# A 94-residue minibinder against the sigma factor CnrH

The starting design is a helical minibinder that lays helices 1 and 3 against CnrH, an RNA polymerase sigma factor from Alphaproteobacteria. All structures and binding effects here are model predictions, and experiments could show something different.

Target sequence: MVETEAMGCERSDSALVAAAKDGDRAAFAQLLERHYGRIHRIAWRSIGSPEDAEDIAQDICCALVTKLVGFRGDAKFTTWLTGVALNACRDHLRRRQSQNRLMQGAANLAALTPGPDGRDLYRRSWIASDLAALDDTLRETVILVAGEEMSHAEAAEVLGVAESTVSWRMHQARRKLKEERSDEDGS

Starting design: MKLSAEDRSSLIAFLFLQLALAVAASKNEKDSDRVSEKYKRKIVRILKRLGFTPSEIRRILRRFKRRVRYLAFLLRILDKRRKREEDDEEDDEE

Structure prediction before any mutation:
């Protein structure tokens, strides 16, 4: 195996960010390609629709081009990137809700069950369905802490809130999800 | 072997990211057209191997057209800003 040679060719996120901030388009391209899986995963988990997730992933890439100058390096690049991605998802959801308010019932059902394989929606459907039961604030917190495995301190930085607020929101989210399960079983 | 719906979606969007990056790196309008057609043929070949029909492939190409163009435009603005800053620094040297 020639793993050593391949690894020796990769620049760190810090090096690519520095070059991209100086206008190096190729360095920016490498950042986008390297982190694309994360970008699409956040969009997919936030939206749950294949075409919307694809559209949002592209929109996130565009947002990163315009926002990179504001990244100061205080946090890991991936932490900052996740915040940019969540903001783009919020904007998309707000536009969708404004446009589709009169058709909310049908749209909600479609957004919760987008699977092609006979409704066997394993981990992805479970996460999307559970997250749909939360308001936007709790949902974002769960995506960061549970989905992206951020510490409460990291999530607090992304969300612009106190660390204790993140802890409180995770507690509320867990309670809400237990209530949904109890109501389902009560039938 | 079949990709999950999530993995298929991720691959499709990634292919069009690569198209936008390649167009942004092109030197002029002729080169941009050549690069775009080269990447579109690659994308079509891959989508066919994944089982997409010709009509589905045409729809996917149409859906991404505007977004690819916009991302490529934004990336080119980065280069123009850097070049303008370099020119300004040379003028300030006196």
């Amino acid at each position: 195996m020639v793993e050593t040679e391949a690894m020796g060719c990769e620049r760190s996120d810090s090096a690519l960010v520095a070059a991209a901030k100086d206008g190096d388009r190729a360095a920016f391209a490498q950042l986008l390609e390297r982190h694309y899986g994360r970008i699409h995963r956040i969009a997919w988990r936030s939206i749950g629709s294949p075409e919307d997730a694809e559209d949002i992933a592209q929109d996130i890439c565009c947002a990163l081009v315009t926002k990179l100058v504001g990244f100061r390096g205080d946090a890991k690049f991936t932490t900052w990137l996740t915040g940019v991605a969540l903001n783009a998802c919020r904007d998309h959801l707000r536009r969708r809700q404004s446009q589709n308010r009169l058709m909310q019932g049908a749209a909600n059902l479609a957004a919760l069950t987008p699977g092609p394989d006979g409704r066997d929606l394993y981990r992805r459907s479970w996460i999307a369905s559970d997250l749909a039961a939360l308001d936007d604030t709790l949902r974002e917190t769960v995506i960061l802490v549970a989905g992206e495995e951020m510490s409460h301190a990291e999530a607090a930085e992304v969300l612009g809130v106190a660390e204790s607020t993140v802890s409180w929101r995770m507690h509320q989210a867990r309670r809400k999800l237990k209530e949904e399960r109890s109501d389902e079983d009560g039938s | 072997m079949k990709l999950s719906a999530e993995d298929r979606s991720s691959l499709i969007a990634f292919l069009f990211l690569q198209l936008a990056l390649a167009v942004a790196a092109s030197k002029n309008e002729k080169d941009s057209d050549r690069v775009s057609e080269k990447y579109k043929r690659k994308i079509v070949r891959i989508l066919k191997r994944l089982g997409f029909t010709p009509s589905e492939i045409r729809r996917i190409l149409r859906r991404f057209k505007r977004r690819v163009r916009y991302l490529a435009f934004l990336l080119r603005i980065l280069d123009k800003r850097r070049k303008r800053e370099e020119d300004d620094e040379e003028d300030d040297e006196e």

Binder helix 1 runs from the target's W44 and H40, past Y36 and L32, to A29. Helix 3 pairs R59, R63 and R67 with an acidic patch on the target (E51, E54, D55 and D59). Further along, it rests Y70 and several leucines on the target's F28, C61, C62 and V65, and its D79 forms a salt bridge with target R25.

Each design adds swaps to the current lead, meaning the best design so far. Swaps always refer to binder residues.

## 1. S10A+F14S+A25I

In helix 1, S10 touches target H40, F14 lies against target E33 and Y36, and A25 grazes target R25. These swaps likely make a much looser binder than the start, which remains the lead.

A10 keeps the H40 contacts, and I25 only brushes the target's R25, A26 and A29. S14 still meets Y36 but loses E33. Giving up the aromatic ring is a plausible cost, though no swap is tested alone.

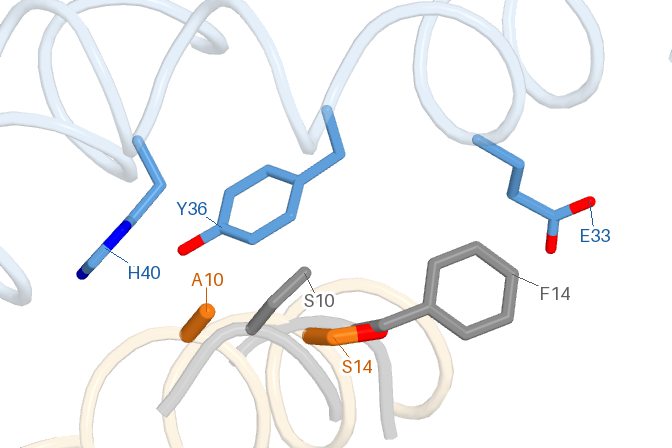
S10A and F14S beside target E33, Y36 and H40, with old side chains in gray, new ones in orange and target residues in blue. Only one of the repeated predictions is pictured each time, with dashes for its possible hydrogen bonds; the text counts only contacts that most of the models share.

## 2. I77Y

I77, in helix 3, has no steady contact with the target. For the I77Y variant, predicted affinity improves, and it becomes the current lead.

Y77 makes no steady contact either, although binder L75 now reaches target F28. The effect may be indirect, since the tyrosine's own contacts do not explain it.

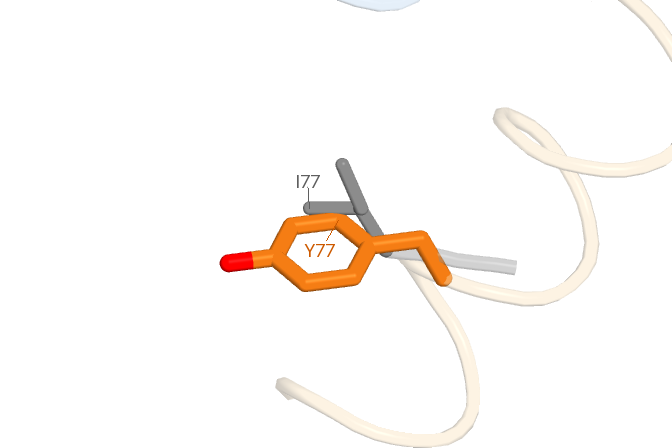
I77Y, with no target residue close enough to be drawn.

## 3. A5V

A5, early in helix 1, sits against target W44. Relative to the current lead, A5V leaves the modelled association about the same and is not kept.

V5 touches both W44 and target P50. This end of the interface seems to have room for a branched side chain without rewarding it.

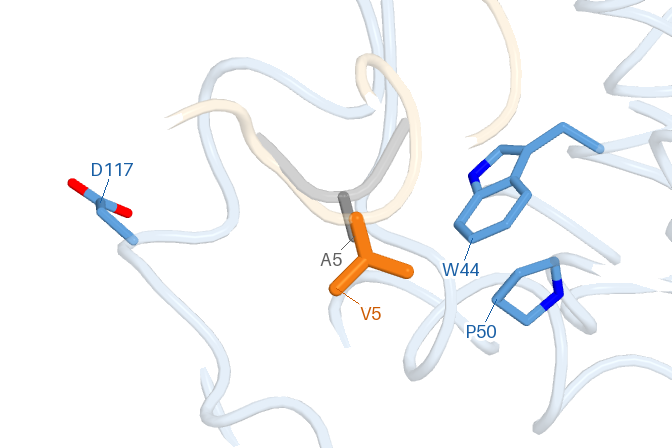
A5V near target W44, P50 and D117.

## 4. L17F+R59M+L71Y

L17 in helix 1 contacts target L32 and Y36. In helix 3, R59 forms a salt bridge with target E51, and L71 rests on target C61 and C62. The computed result is much weaker binding, so the lead stands.

The variant cannot be placed reliably, leaving its contacts unknown. Two larger rings may crowd the interface, and methionine cannot form a salt bridge, but these effects cannot be separated.

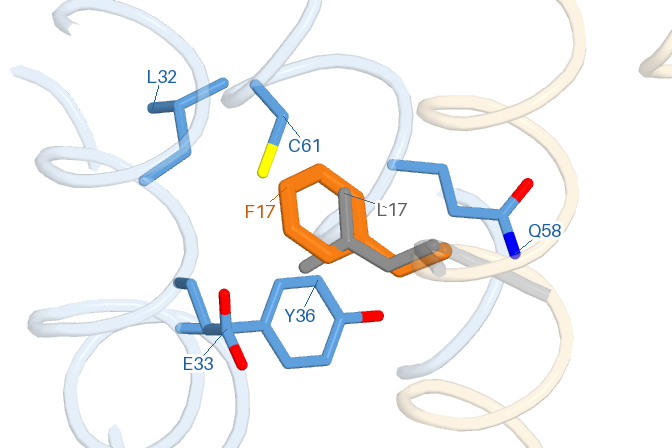
L17F among target L32, E33, Y36, Q58 and C61.

## 5. S4N+L21M+R82A

S4 lies in a loop with no steady target contact, while L21 in helix 1 covers target A29 and E33. R82 in helix 3 touches target D22 and G23 and hydrogen-bonds to the D22 backbone. The swaps are expected to loosen binding greatly and are dropped.

No dependable pose emerges. Alanine cannot supply arginine's side-chain hydrogen bond, and flexible methionine may fit less well than leucine, so either could contribute.

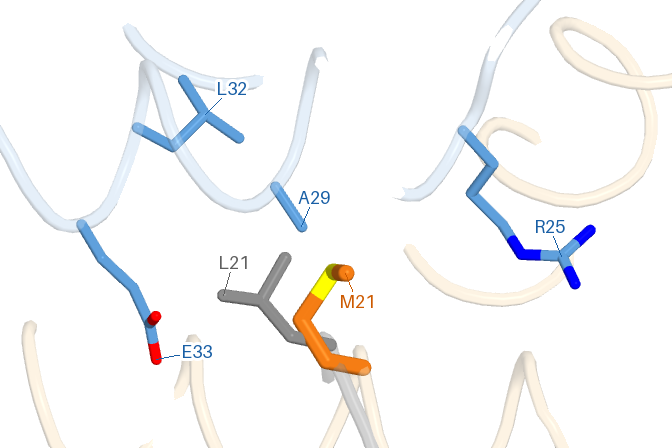
L21M near target R25, A29, L32 and E33, with the variant laid onto the earlier design's pose.

## 6. E6Q+L17I+Y70F

E6 in helix 1 touches target W44 and forms a salt bridge with target R45. L17 meets target L32 and Y36, and Y70 in helix 3 lies on target C62. For this variant, predicted affinity falls sharply, and the lead is unchanged.

Its placement is too uncertain to read contacts from. The swaps look conservative, yet they remove a charge, move a branch point next to the helix backbone and delete a hydroxyl. Which matters most is unresolved.

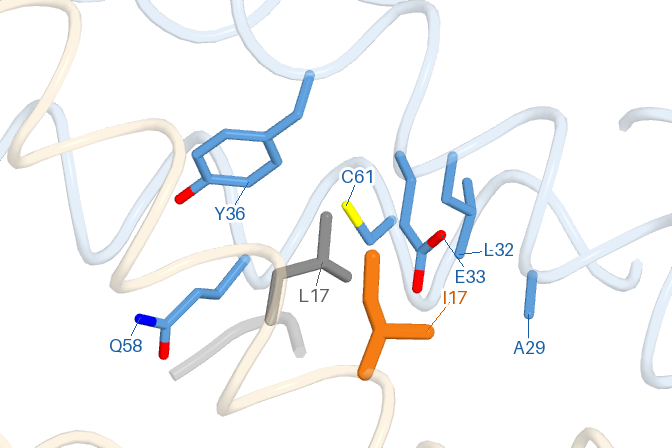
L17I among target A29, L32, E33, Y36, Q58 and C61.

## 7. E6Q+A24I+A25L

E6 contacts target W44 and R45. At the other end of helix 1, A24 makes a backbone hydrogen bond to target R25, which A25 only grazes. Relative to the current lead, these swaps greatly strengthen the modelled association, and all three are carried forward.

Q6 keeps W44 but loses the salt bridge. I24 retains the hydrogen bond and nestles against target R25, F28 and A29, while L25 covers target A26 and A29. The pose shifts: binder A13 gains target H40 and F16 gains target Y36 and Q58, while A5 and S10 let go of target W44 and H40, respectively.

The larger nonpolar side chains probably cover surface that the alanines left open, though no single swap can be credited. E6Q also appears in design 6, so it evidently does not decide the outcome alone.

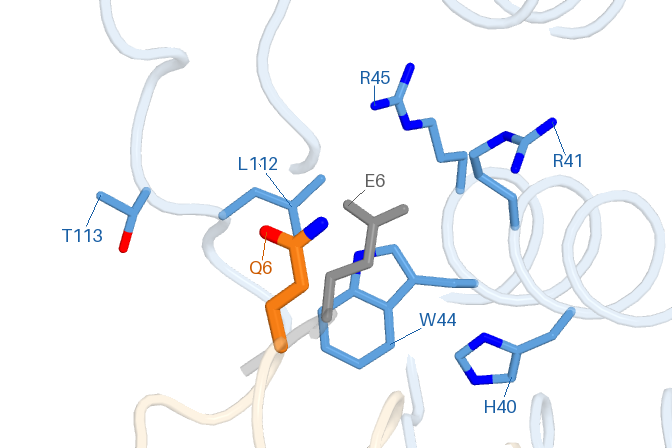
E6Q near target H40, R41, W44 and R45.

## 8. L17V+I24R+D79E

L17 contacts target L32, E33 and Y36, and I24 sits against target R25, F28 and A29. D79 forms a salt bridge with that same R25. Binding is computed to be far weaker, and design 7 stays the lead.

The model finds no trustworthy arrangement. Arginine at binder position 24 would bring positive charge to a largely nonpolar spot beside target R25. That may be unfavorable, but the shorter valine and longer glutamate could also matter.

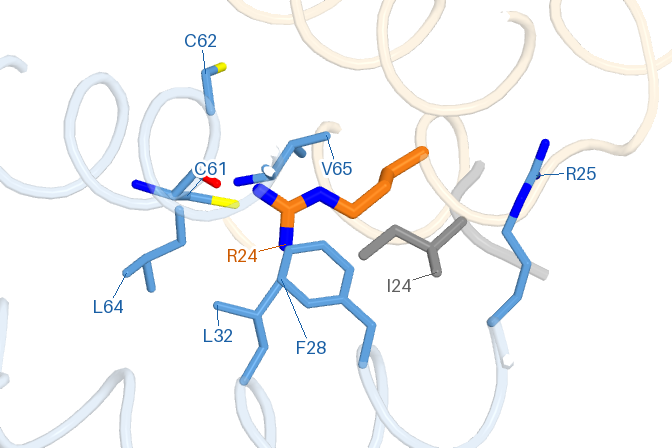
I24R near target R25, F28, L32 and V65, with the variant laid onto the earlier design's pose.

## 9. R67Y

R67 lies along target D55, Q58 and C62 and forms salt bridges with D55 and D59. R67Y likely makes the binder looser than the current lead and is set aside.

Y67 touches all of these residues and hydrogen-bonds to the D55 backbone, but the salt bridges are gone. This acidic spot appears to need positive charge as well as surface contact.

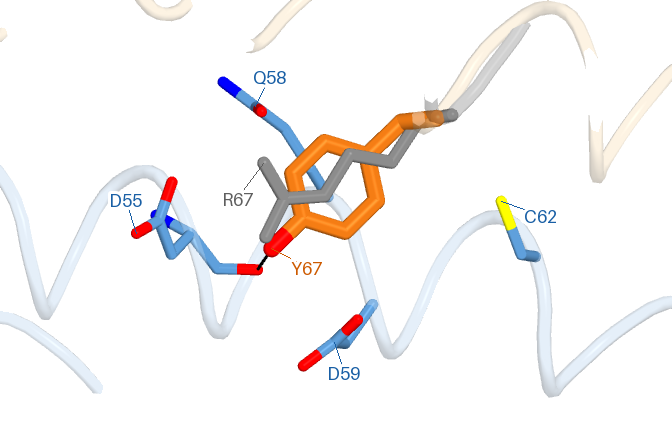
R67Y beside target D55, Q58, D59 and C62.

## 10. L17Y

L17 sits mid-helix against target L32, E33 and Y36. For the L17Y variant, predicted affinity declines steeply, so leucine stays.

Y17 meets the same residues, but other helix 1 contacts slip. Binder S9 loses its hydrogen bond to target E54, F16 leaves target Y36, and L21 leaves target E33. Binder L74 does gain target T66. The ring is probably too bulky to let helix 1 sit properly.

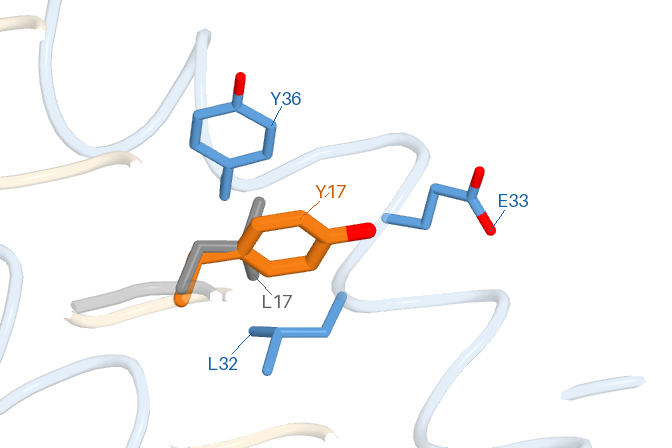
L17Y against target L32, E33 and Y36.

## 11. S26Q+R59Q+R67I

S26, in a loop, brushes target R25. R59 pairs with target E51, and R67 with target D55 and D59. Together the swaps weaken the modelled association severely, and none is retained.

Q26 still only skims R25, Q59 has no steady contact, and I67 reaches just target Q58. Binder R63 also shifts its packing from target E51 to D55. Losing both arginines' salt bridges is the likely cause, in line with design 9, though their shares are unknown.

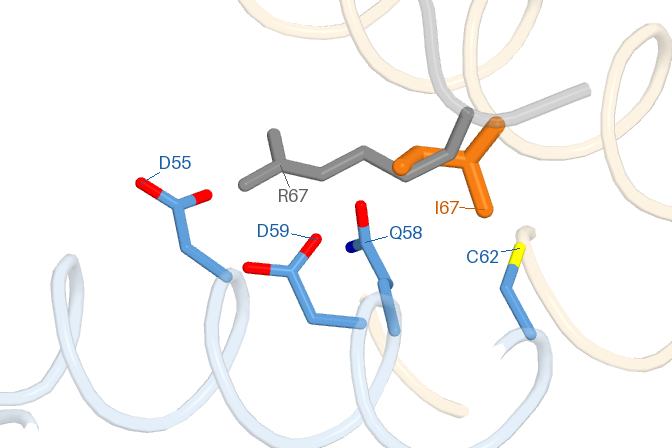
R67I beside target D55, Q58, D59 and C62.

## 12. R63N

R63 forms salt bridges with target E51, E54 and D55 and hydrogen-bonds to the E51 backbone. Computed binding for R63N is essentially unaltered, and the lead keeps its arginine.

N63 makes only a hydrogen bond to D55, but binder R59 picks up a salt bridge with E54, and R67 bonds to the D55 backbone. These neighbors may compensate, which would explain why such a well-connected residue is replaceable.

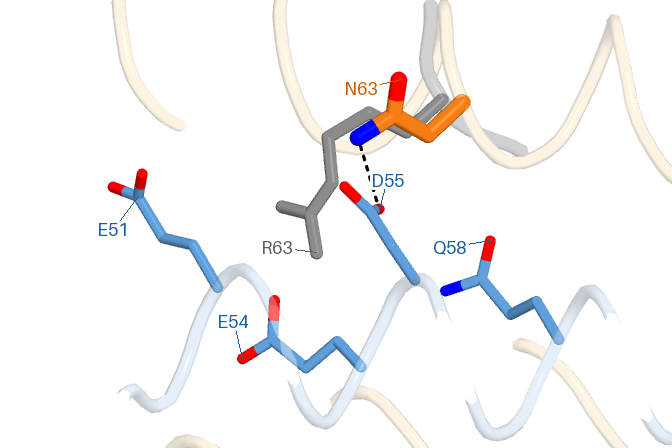
R63N near target E51, E54, D55 and Q58.

## 13. L17G

L17 occupies the site formed by target L32, E33 and Y36. L17G is predicted to give a looser binder than the current lead and is not adopted.

G17 makes only faint contact with Y36, while binder L21 gains target L32. Glycine probably leaves a gap and may destabilize the helix. The predicted loss is smaller than with tyrosine, suggesting that overfilling this site costs more than emptying it.

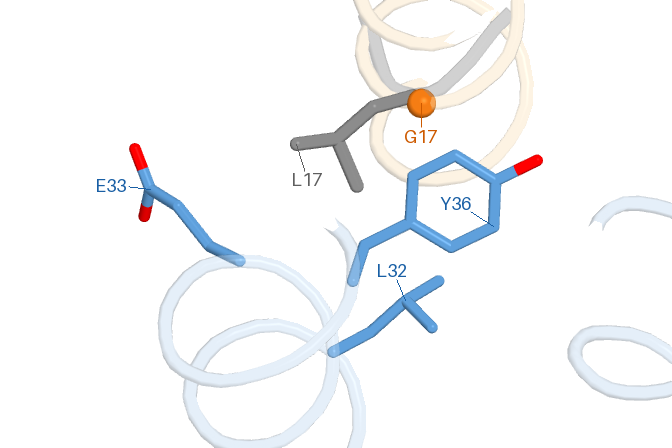
L17G beside target L32, E33 and Y36.

## 14. A13L+F16T+R76Q

In helix 1, A13 touches target H40, and F16 contacts target Y36, Q58 and C61. R76 in helix 3 grazes target R25. For this variant, expected affinity drops greatly, and the lead holds.

There is no reliable pose to inspect. Leucine may be too large beside H40 and threonine too small to replace the ring, but neither is tested separately.

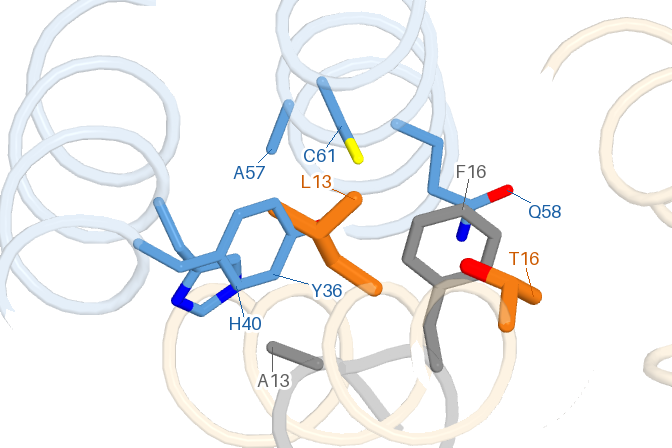
A13L and F16T near target Y36, H40, A57, Q58 and C61, with the variant laid onto the earlier design's pose.

## 15. F16M

F16 spans target Y36, Q58 and C61. Relative to the current lead, F16M greatly weakens the predicted association and is discarded.

M16 contacts target E54 and Q58, with a backbone hydrogen bond to Q58, but misses Y36 and C61. Binder L17 also loses target E33, and R67 loses target C62. A rigid, flat ring seems to fill this space in a way that flexible methionine cannot.

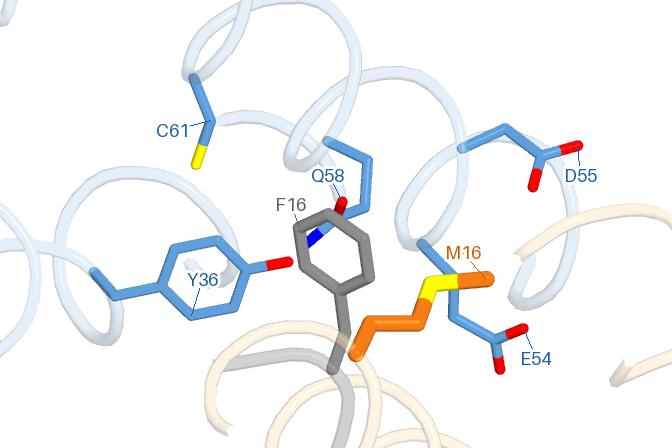
F16M among target Y36, E54, D55, Q58 and C61.

## The best design and what CnrH wants

Design 7 is the best overall, differing from the start by E6Q+A24I+A25L+I77Y. It is predicted to bind far more tightly than the start, and its interface is modelled with confidence.

Final sequence: MKLSAQDRSSLIAFLFLQLALAVILSKNEKDSDRVSEKYKRKIVRILKRLGFTPSEIRRILRRFKRRVRYLAFLLRYLDKRRKREEDDEEDDEE

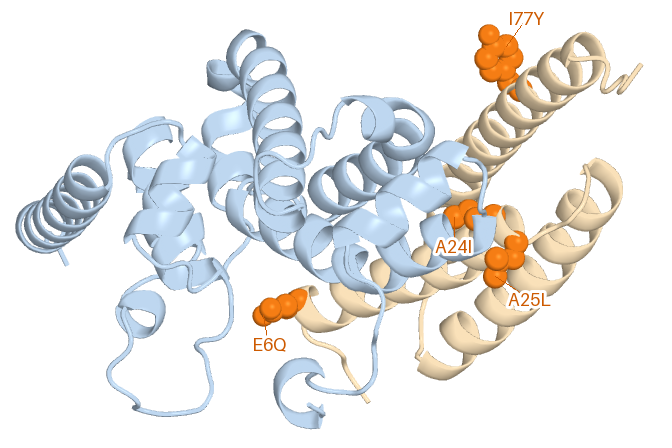
The whole final complex, with the target in pale blue, the binder in pale orange and side chains that differ from the start as orange spheres.

On binder helix 1, the predictions favor closely fitted nonpolar side chains: phenylalanine at 16, between target Y36, Q58 and C61, and leucine at 17, against target L32, E33 and Y36. They also favor I24 and L25 over the target's R25 to A29 stretch, although these arrive together with Q6.

On helix 3, they favor arginine at 67, facing target D55 and D59, and tyrosine at 77 for reasons that remain unclear. Binder R59, Y70, L71, D79 and R82 contact the target but are only changed in combination, so keeping them is a precaution. Position 63 tolerates asparagine, and position 5 tolerates valine.

The clearest things to avoid, by these predictions, are a bulky ring or glycine at binder position 17, losing the ring at 16, and removing the positive charge at 67.